# Mutations in a minibinder against a PilZ domain-containing protein

The target is a PilZ domain-containing protein from the bacterial family Paracoccaceae, and the sequence used may be just one domain of it. Its binding site is a largely hydrophobic patch of strands, bordered by loops rich in polar and charged residues.

Target sequence: MPQMPNEEETRVPLRKSCTLHYPGGILAAETFNISQKGVGIELPSGSQWLNPAAIQSVSIREIGVFDVSVRWKRGTRVGLSFRSQAPAQQTLDSYL

Starting binder, 64 residues: MSEEERREKRKSQLRITAFILAHRMKKILEKAKKNGGKGMSKSDRRRFKKLRRRAKEVRKELEQ

Predicted complex (target, then binder):
């Protein structure tokens, strides 16, 4: 096995208020974890009407706004992938 | 995309980086506390110093 730096998503527990943006509106939600490449979102009860594939961006309190694509949905939880990454994320990978 | 938008997107990514670095340092400190409070291994001390140095760089960049 080659000894390469692992590009695994290191997930950090994170509970921050966030806003999901989709065509026609926004939805308040909460993060449950975050990584260099994505964020885990807990949807509020009663939000089953939202097609997660429609989510275009997420605004995370005290962190910023990210363009996203849905990766998975399980019950009230949604995994979102960030579509744009800054060079600082590459630097973090070299430390991890 | 404007220059300001590009800068804000970079800052948003740096804030994610800062959270991850802080988490890693906290895990090393928690391990050291289970080991008697001053029980960082030599390897963990090197790792902690690298994380702290990077965290300082990230914080400085965020202030710009």
């Amino acid at each position: 096995m080659p000894q390469m730096p692992n590009e695994e998503e290191t997930r950090v527990p994170l509970r921050k208020s966030c806003t999901l943006h989709y065509p026609g509106g926004i939805l308040a939600a909460e993060t449950f974890n975050i990584s260099q490449k994505g964020v885990g979102i807990e949807l509020p009860s009663g939000s089953q009407w939202l097609n997660p594939a429609a989510i275009q961006s997420v605004s995370i309190r005290e962190i910023g706004v990210f363009d996203v694509s849905v990766r998975w949905k399980r019950g009230t939880r949604v995994g979102l992938s960030f579509r744009s990454q800054a060079p600082a994320q590459q630097t973090l990978d070299s430390y991890l | 995309m404007s220059e300001e938008e590009r800068r804000e997107k970079r800052k948003s990514q740096l804030r994610i980086t800062a959270f991850i670095l802080a988490h890693r340092m906290k895990k090393i400190l928690e391990k050291a506390k289970k080991n008697g409070g001053k029980g960082m291994s030599k390897s963990d001390r090197r790792r902690f110093k690298k994380l702290r140095r990077r965290a300082k760089e990230v914080r400085k960049e965020l202030e710009q």

All structures and binding effects described here are computed, and none has been checked by experiment. Each mutant is made from, and compared with, the parent sequence, meaning the best design up to that point.

## Helix 1 and the strand surface

The starting binder meets the target mainly through helix 1, while Lys50 and Arg54 of helix 2 rest against target Tyr95.

The predicted grip of the p.Ile16Gln + p.Ile20Phe mutant on the target loosens sharply. In the parent sequence, binder Ile16 sits among target Ile34, Gln36, Phe66 and Phe82, and binder Ile20 covers target Val12, Ser35 and Gln36. The mutant cannot be placed reliably, so its contacts are unknown. A polar amide in a hydrophobic cluster could be responsible, as could a ring too bulky for position 20.

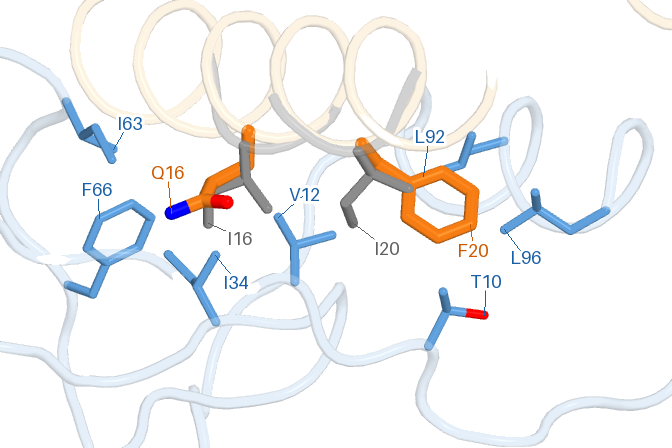
The p.Ile16Gln + p.Ile20Phe mutant is laid onto the parent's pose, with old side chains in gray, new ones in orange and target residues, including Val12, Ile34 and Phe66, in blue. Here and below, any dashes link polar atoms that lie close in one sampled model; only those that persist from model to model count as bonds in the text.

The binder is changed by p.Lys9Glu, and what follows for predicted binding is impairment. Binder Lys9 forms a salt bridge with target Asp67, whereas the mutant has no dependable binding geometry. Reversing the charge probably turns that attraction into repulsion between two carboxylates.

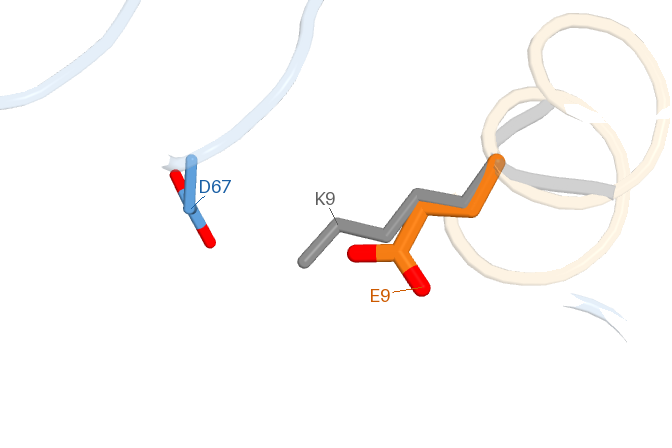
The p.Lys9Glu mutant is overlaid on the parent's pose beside target Asp67.

If p.Arg10Ile + p.Ser12Val is introduced, the computed verdict is weaker binding. Binder Arg10 has no lasting partner on the target, but binder Ser12 hydrogen-bonds to the backbone of target Ile63 and lies against Phe66. The mutant's placement is uncertain. Valine has no hydroxyl and its branched side chain may crowd this spot, although an effect of losing Arg10 cannot be excluded.

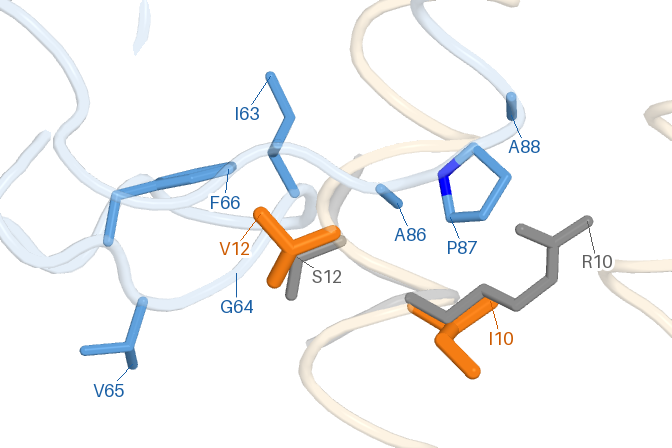
The p.Arg10Ile + p.Ser12Val mutant is laid onto the parent's pose, with target Ile63, Gly64, Phe66 and Pro87.

All told, the p.Ser12Phe mutant is expected to bind the target more weakly. This mutation isolates binder position 12, and it yields no convincing complex. The ring cannot make serine's hydrogen bond and probably finds too little room beside target Ile63 and Phe66.

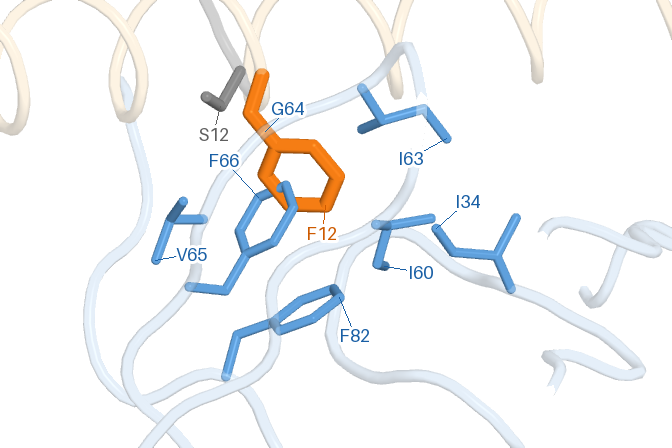
The p.Ser12Phe mutant is superimposed on the parent's pose near target Ile63, Gly64, Phe66 and Phe82.

The modelled grip of the p.Arg15Met + p.Ile20Leu mutant loosens. Binder Arg15 both leans on target Ile63 and hydrogen-bonds to its backbone, and methionine has no equivalent donor. Leucine keeps position 20 hydrophobic but presents a different shape to target Val12. With two mutations and no trustworthy pose, the cause remains open.

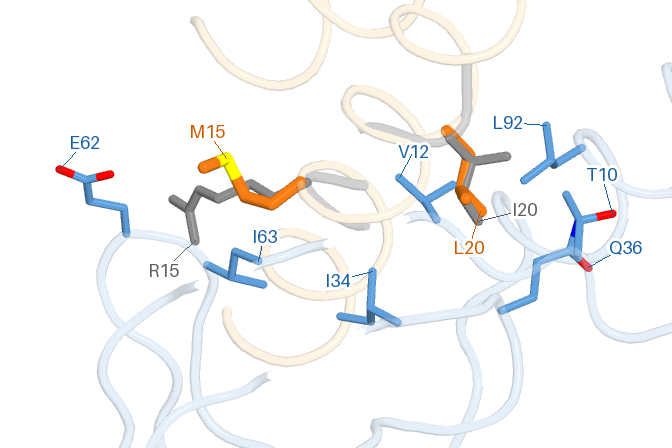
The p.Arg15Met + p.Ile20Leu mutant is laid onto the parent's pose, with target Val12, Gln36, Glu62 and Ile63.

The binder is changed by p.Ile16Val, and the predicted consequence is impairment. Valine is only one carbon smaller than isoleucine, yet the mutant has no well-defined position on the target. This suggests that binder position 16 needs enough reach to fill the space among target Ile34, Phe66 and Phe82.

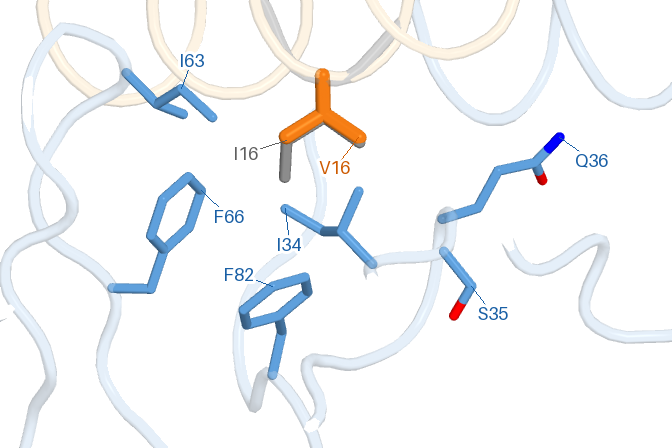
The p.Ile16Val mutant is overlaid on the parent's pose among target Ile34, Gln36, Phe66 and Phe82.

If p.Leu14Tyr + p.Ile20Ser is introduced, the verdict for predicted binding is severe impairment. Binder Leu14 makes no consistent contact with the target, whereas binder Ile20 lies over target Val12, Ser35 and Gln36. A small, polar serine would plausibly leave that surface uncovered. However, no reliable complex emerges, and the tyrosine may also contribute.

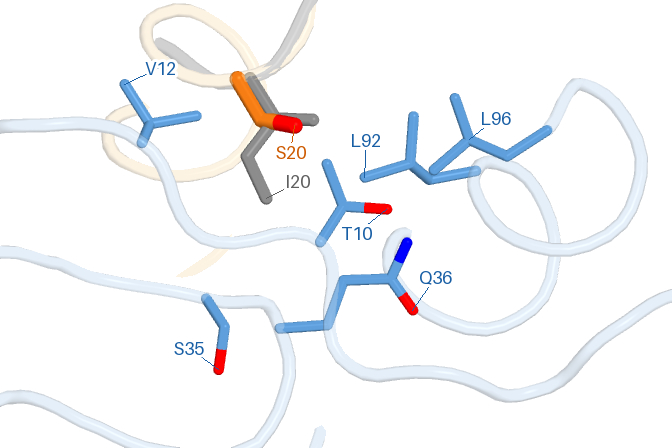
The p.Ile20Ser mutation is shown on the parent's pose, with target Thr10, Val12, Ser35 and Gln36.

## The surface around target Val12 and Gln36

All told, the p.Phe19Ile mutant is predicted to bind the target far more strongly. Binder Phe19 contacts target Leu14 and Ile63, while the isoleucine keeps Ile63 and exchanges Leu14 for Val12. Binder His23 also loses its contact with target Pro13. The compact aliphatic side chain may seat the helix better than the ring does, although the contacts alone do not explain so large a gain. This mutant becomes the parent sequence.

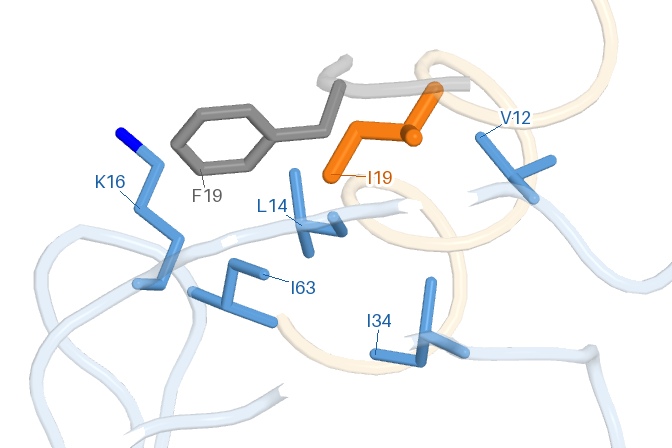
The p.Phe19Ile mutation is shown with target Val12, Leu14, Ile34 and Ile63.

The computed grip of the p.Ile19Phe + p.His23Gln mutant loosens greatly. In the parent sequence, binder Ile19 spans target Val12 and Ile63, and binder His23 also touches Val12. The mutant settles into no credible pose. Undoing the favorable mutation at position 19 probably accounts for much of the loss, but the glutamine's share cannot be separated.

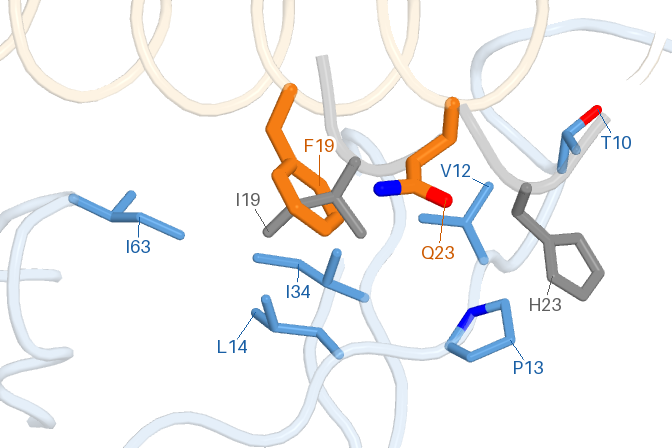
The p.Ile19Phe + p.His23Gln mutations are shown with target Val12, Pro13, Leu14 and Ile63.

The binder is changed by p.Gln13Arg + p.His23Tyr, and what follows for modelled binding is enhancement. Binder Gln13 only grazes target Gln36 and Phe66, whereas the longer arginine hydrogen-bonds to the Gln36 backbone. At binder position 23, tyrosine keeps histidine's contact with target Val12 and adds Thr10 and Pro13. The hydrogen bond, the broader ring or both could supply the gain. Both mutations join Ile19 in the parent sequence.

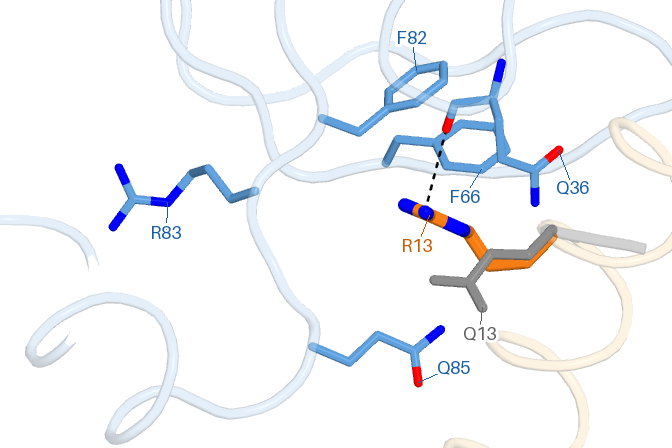
The p.Gln13Arg mutation is shown with target Gln36, Phe66 and Phe82.

## The backbone at target Ile63

If p.Ser12Ala is introduced, the predicted verdict is essentially no change. Alanine gives up the hydrogen bond to target Ile63, but stays against Phe66 and also touches Gly64. Taken with the earlier phenylalanine and valine mutants, this suggests that small size matters more than the hydroxyl at binder position 12. The parent sequence keeps serine.

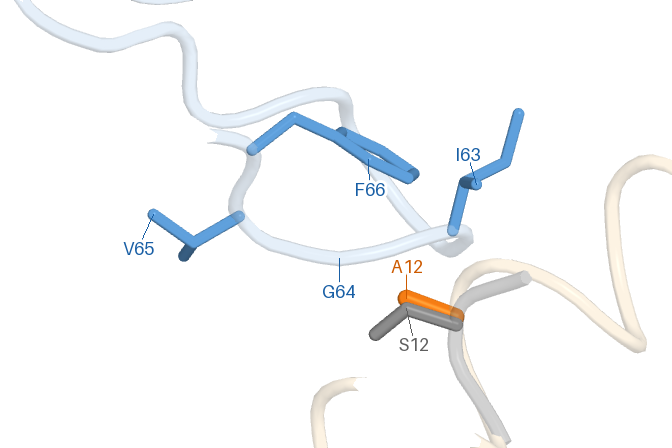
The p.Ser12Ala mutation is shown with target Ile63, Gly64, Val65 and Phe66.

All told, the p.Arg15Phe + p.Arg54Asn mutant is computed to bind more weakly. Binder Phe15 still rests on target Ile63 but loses arginine's hydrogen bond to the backbone. Binder Arg54 forms a salt bridge with target Glu7 in the current parent sequence, whereas asparagine instead contacts target Tyr95 and hydrogen-bonds to its backbone. Binder Arg13, Thr17 and Ile20 gain contacts with target Leu92, Tyr95 and Leu96, respectively. These additions apparently fail to offset the lost arginine interactions, though neither mutation is tested alone.

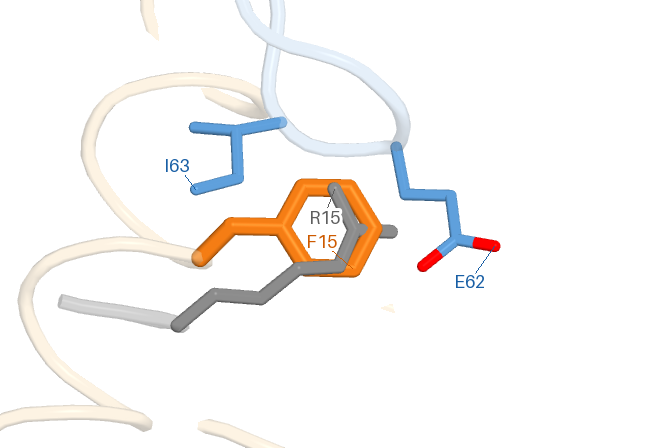
The p.Arg15Phe mutation is shown with target Glu62 and Ile63.

## The rim of the interface and the binder's outer surface

The predicted grip of the p.Arg47Met mutant neither tightens nor loosens appreciably. Binder Arg47, on helix 2, only brushes target Met4, and the methionine that replaces it finds no regular partner. So marginal a contact probably contributes little, and the mutation is not kept.

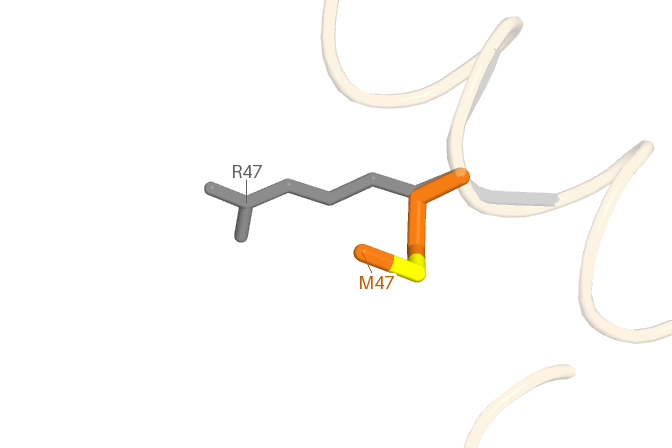
The p.Arg47Met mutation is shown with the parent laid onto the mutant's pose and no target residue close enough to draw.

The binder is changed by p.Lys9Arg, with no net effect on expected binding. In the current parent sequence, binder Lys9 makes only glancing contact with target Asp67 and Gln85. Arginine restores a salt bridge with Asp67, but such pairs often yield little when exposed to water. Given the earlier glutamate result, avoiding repulsion may matter more here than securing the bridge. Lysine is retained.

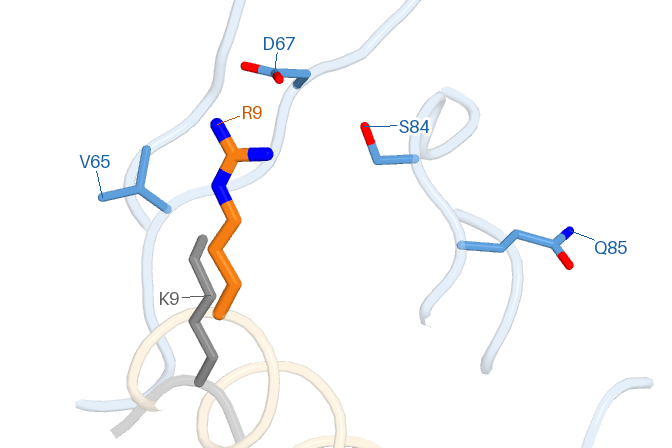
The p.Lys9Arg mutation is shown with target Val65, Asp67, Ser84 and Gln85.

If p.Ala18Leu is introduced, the modelled verdict is about the same binding. Neither alanine nor leucine at this helix 1 position engages the target consistently, so the added hydrophobic bulk presumably has nothing to cover. Alanine stays in the parent sequence.

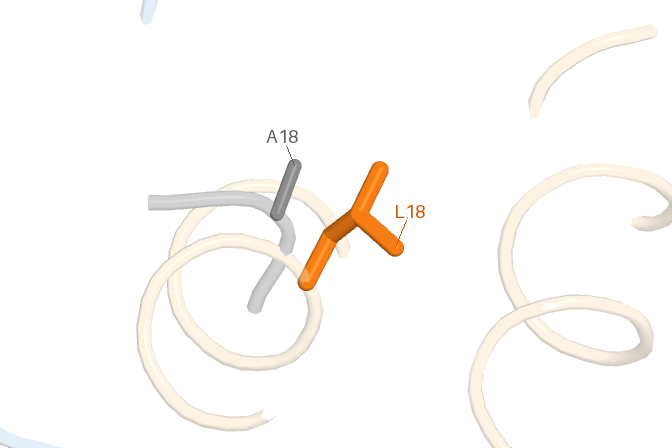
The p.Ala18Leu mutation is shown with no target residue near enough to appear.

All told, the p.Lys34Arg mutant is predicted to bind much as the parent sequence does. Binder position 34 lies farther along helix 1, where neither side chain holds a contact with the target. The exchange also preserves the positive charge, which fits the neutral result, and it is not carried forward.

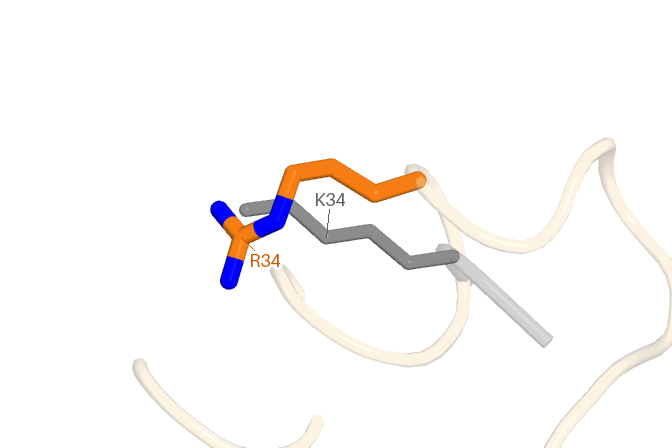
The p.Lys34Arg mutation is shown with no target residue within drawing range.

The computed grip of the p.Lys9Arg + p.Ile20Val mutant neither tightens nor loosens overall. Binder Arg9 again pairs with target Asp67. Binder Ile20 reaches target Glu7, Thr10, Val12, Ser35 and Gln36 in the parent sequence, whereas valine retains only Val12. Because p.Lys9Arg alone is neutral, position 20 appears to tolerate the shorter side chain, perhaps because Val12 is its most useful partner. Neither mutation is adopted.

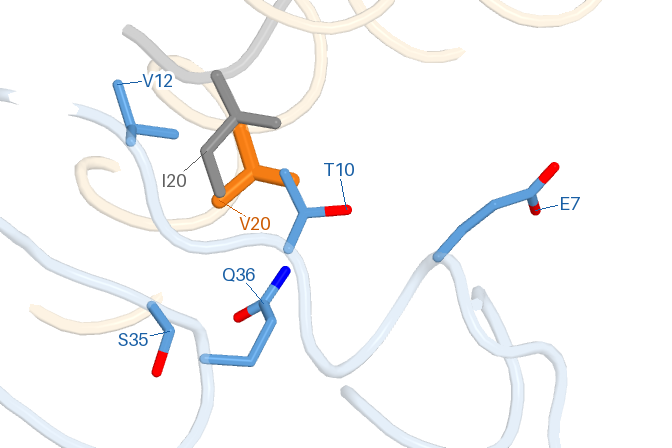
The p.Ile20Val mutation is shown with target Glu7, Thr10, Val12, Ser35 and Gln36.

## The interface as a whole

The best design carries p.Gln13Arg + p.Phe19Ile + p.His23Tyr. Its interface is modelled with confidence, and it is predicted to bind far better than the starting binder.

Final sequence: MSEEERREKRKSRLRITAIILAYRMKKILEKAKKNGGKGMSKSDRRRFKKLRRRAKEVRKELEQ

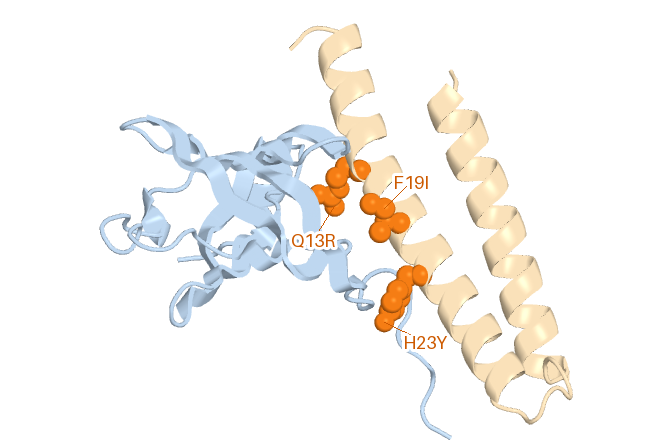
The final complex is shown with the target in pale blue, the binder in pale orange and the side chains of p.Gln13Arg + p.Phe19Ile + p.His23Tyr as orange spheres.

The predictions favor a helix with an aliphatic core at binder positions 16, 19 and 20. Isoleucine suits position 16, against target Ile34, Phe66 and Phe82, and is strongly preferred to phenylalanine at 19, between target Val12 and Ile63. Position 20 appears to accept isoleucine or valine, and position 12 calls for a small side chain such as serine or alanine.

Around this core, the favored design uses Arg13 and Arg15 to hydrogen-bond to the target backbone at Gln36 and Ile63, and Tyr23 to cover target Thr10, Val12 and Pro13. Binder Arg54 pairs with target Glu7. Support for these residues comes from paired mutations, so their individual worth is uncertain. Binder Thr17 hydrogen-bonds to target Gln36, and binder Arg24 lies against target Asn6, Glu7 and Thr10, but neither is tested by mutation.

In the binder, the predictions argue against a negative charge at 9, bulk at 12, a shorter side chain at 16 and phenylalanine at 19. Less directly, they disfavor polar replacements at 16 or 20 and the loss of the hydrogen-bond donor at 15. The mutations tried away from the core, at 18, 34 and 47, offer no predicted benefit.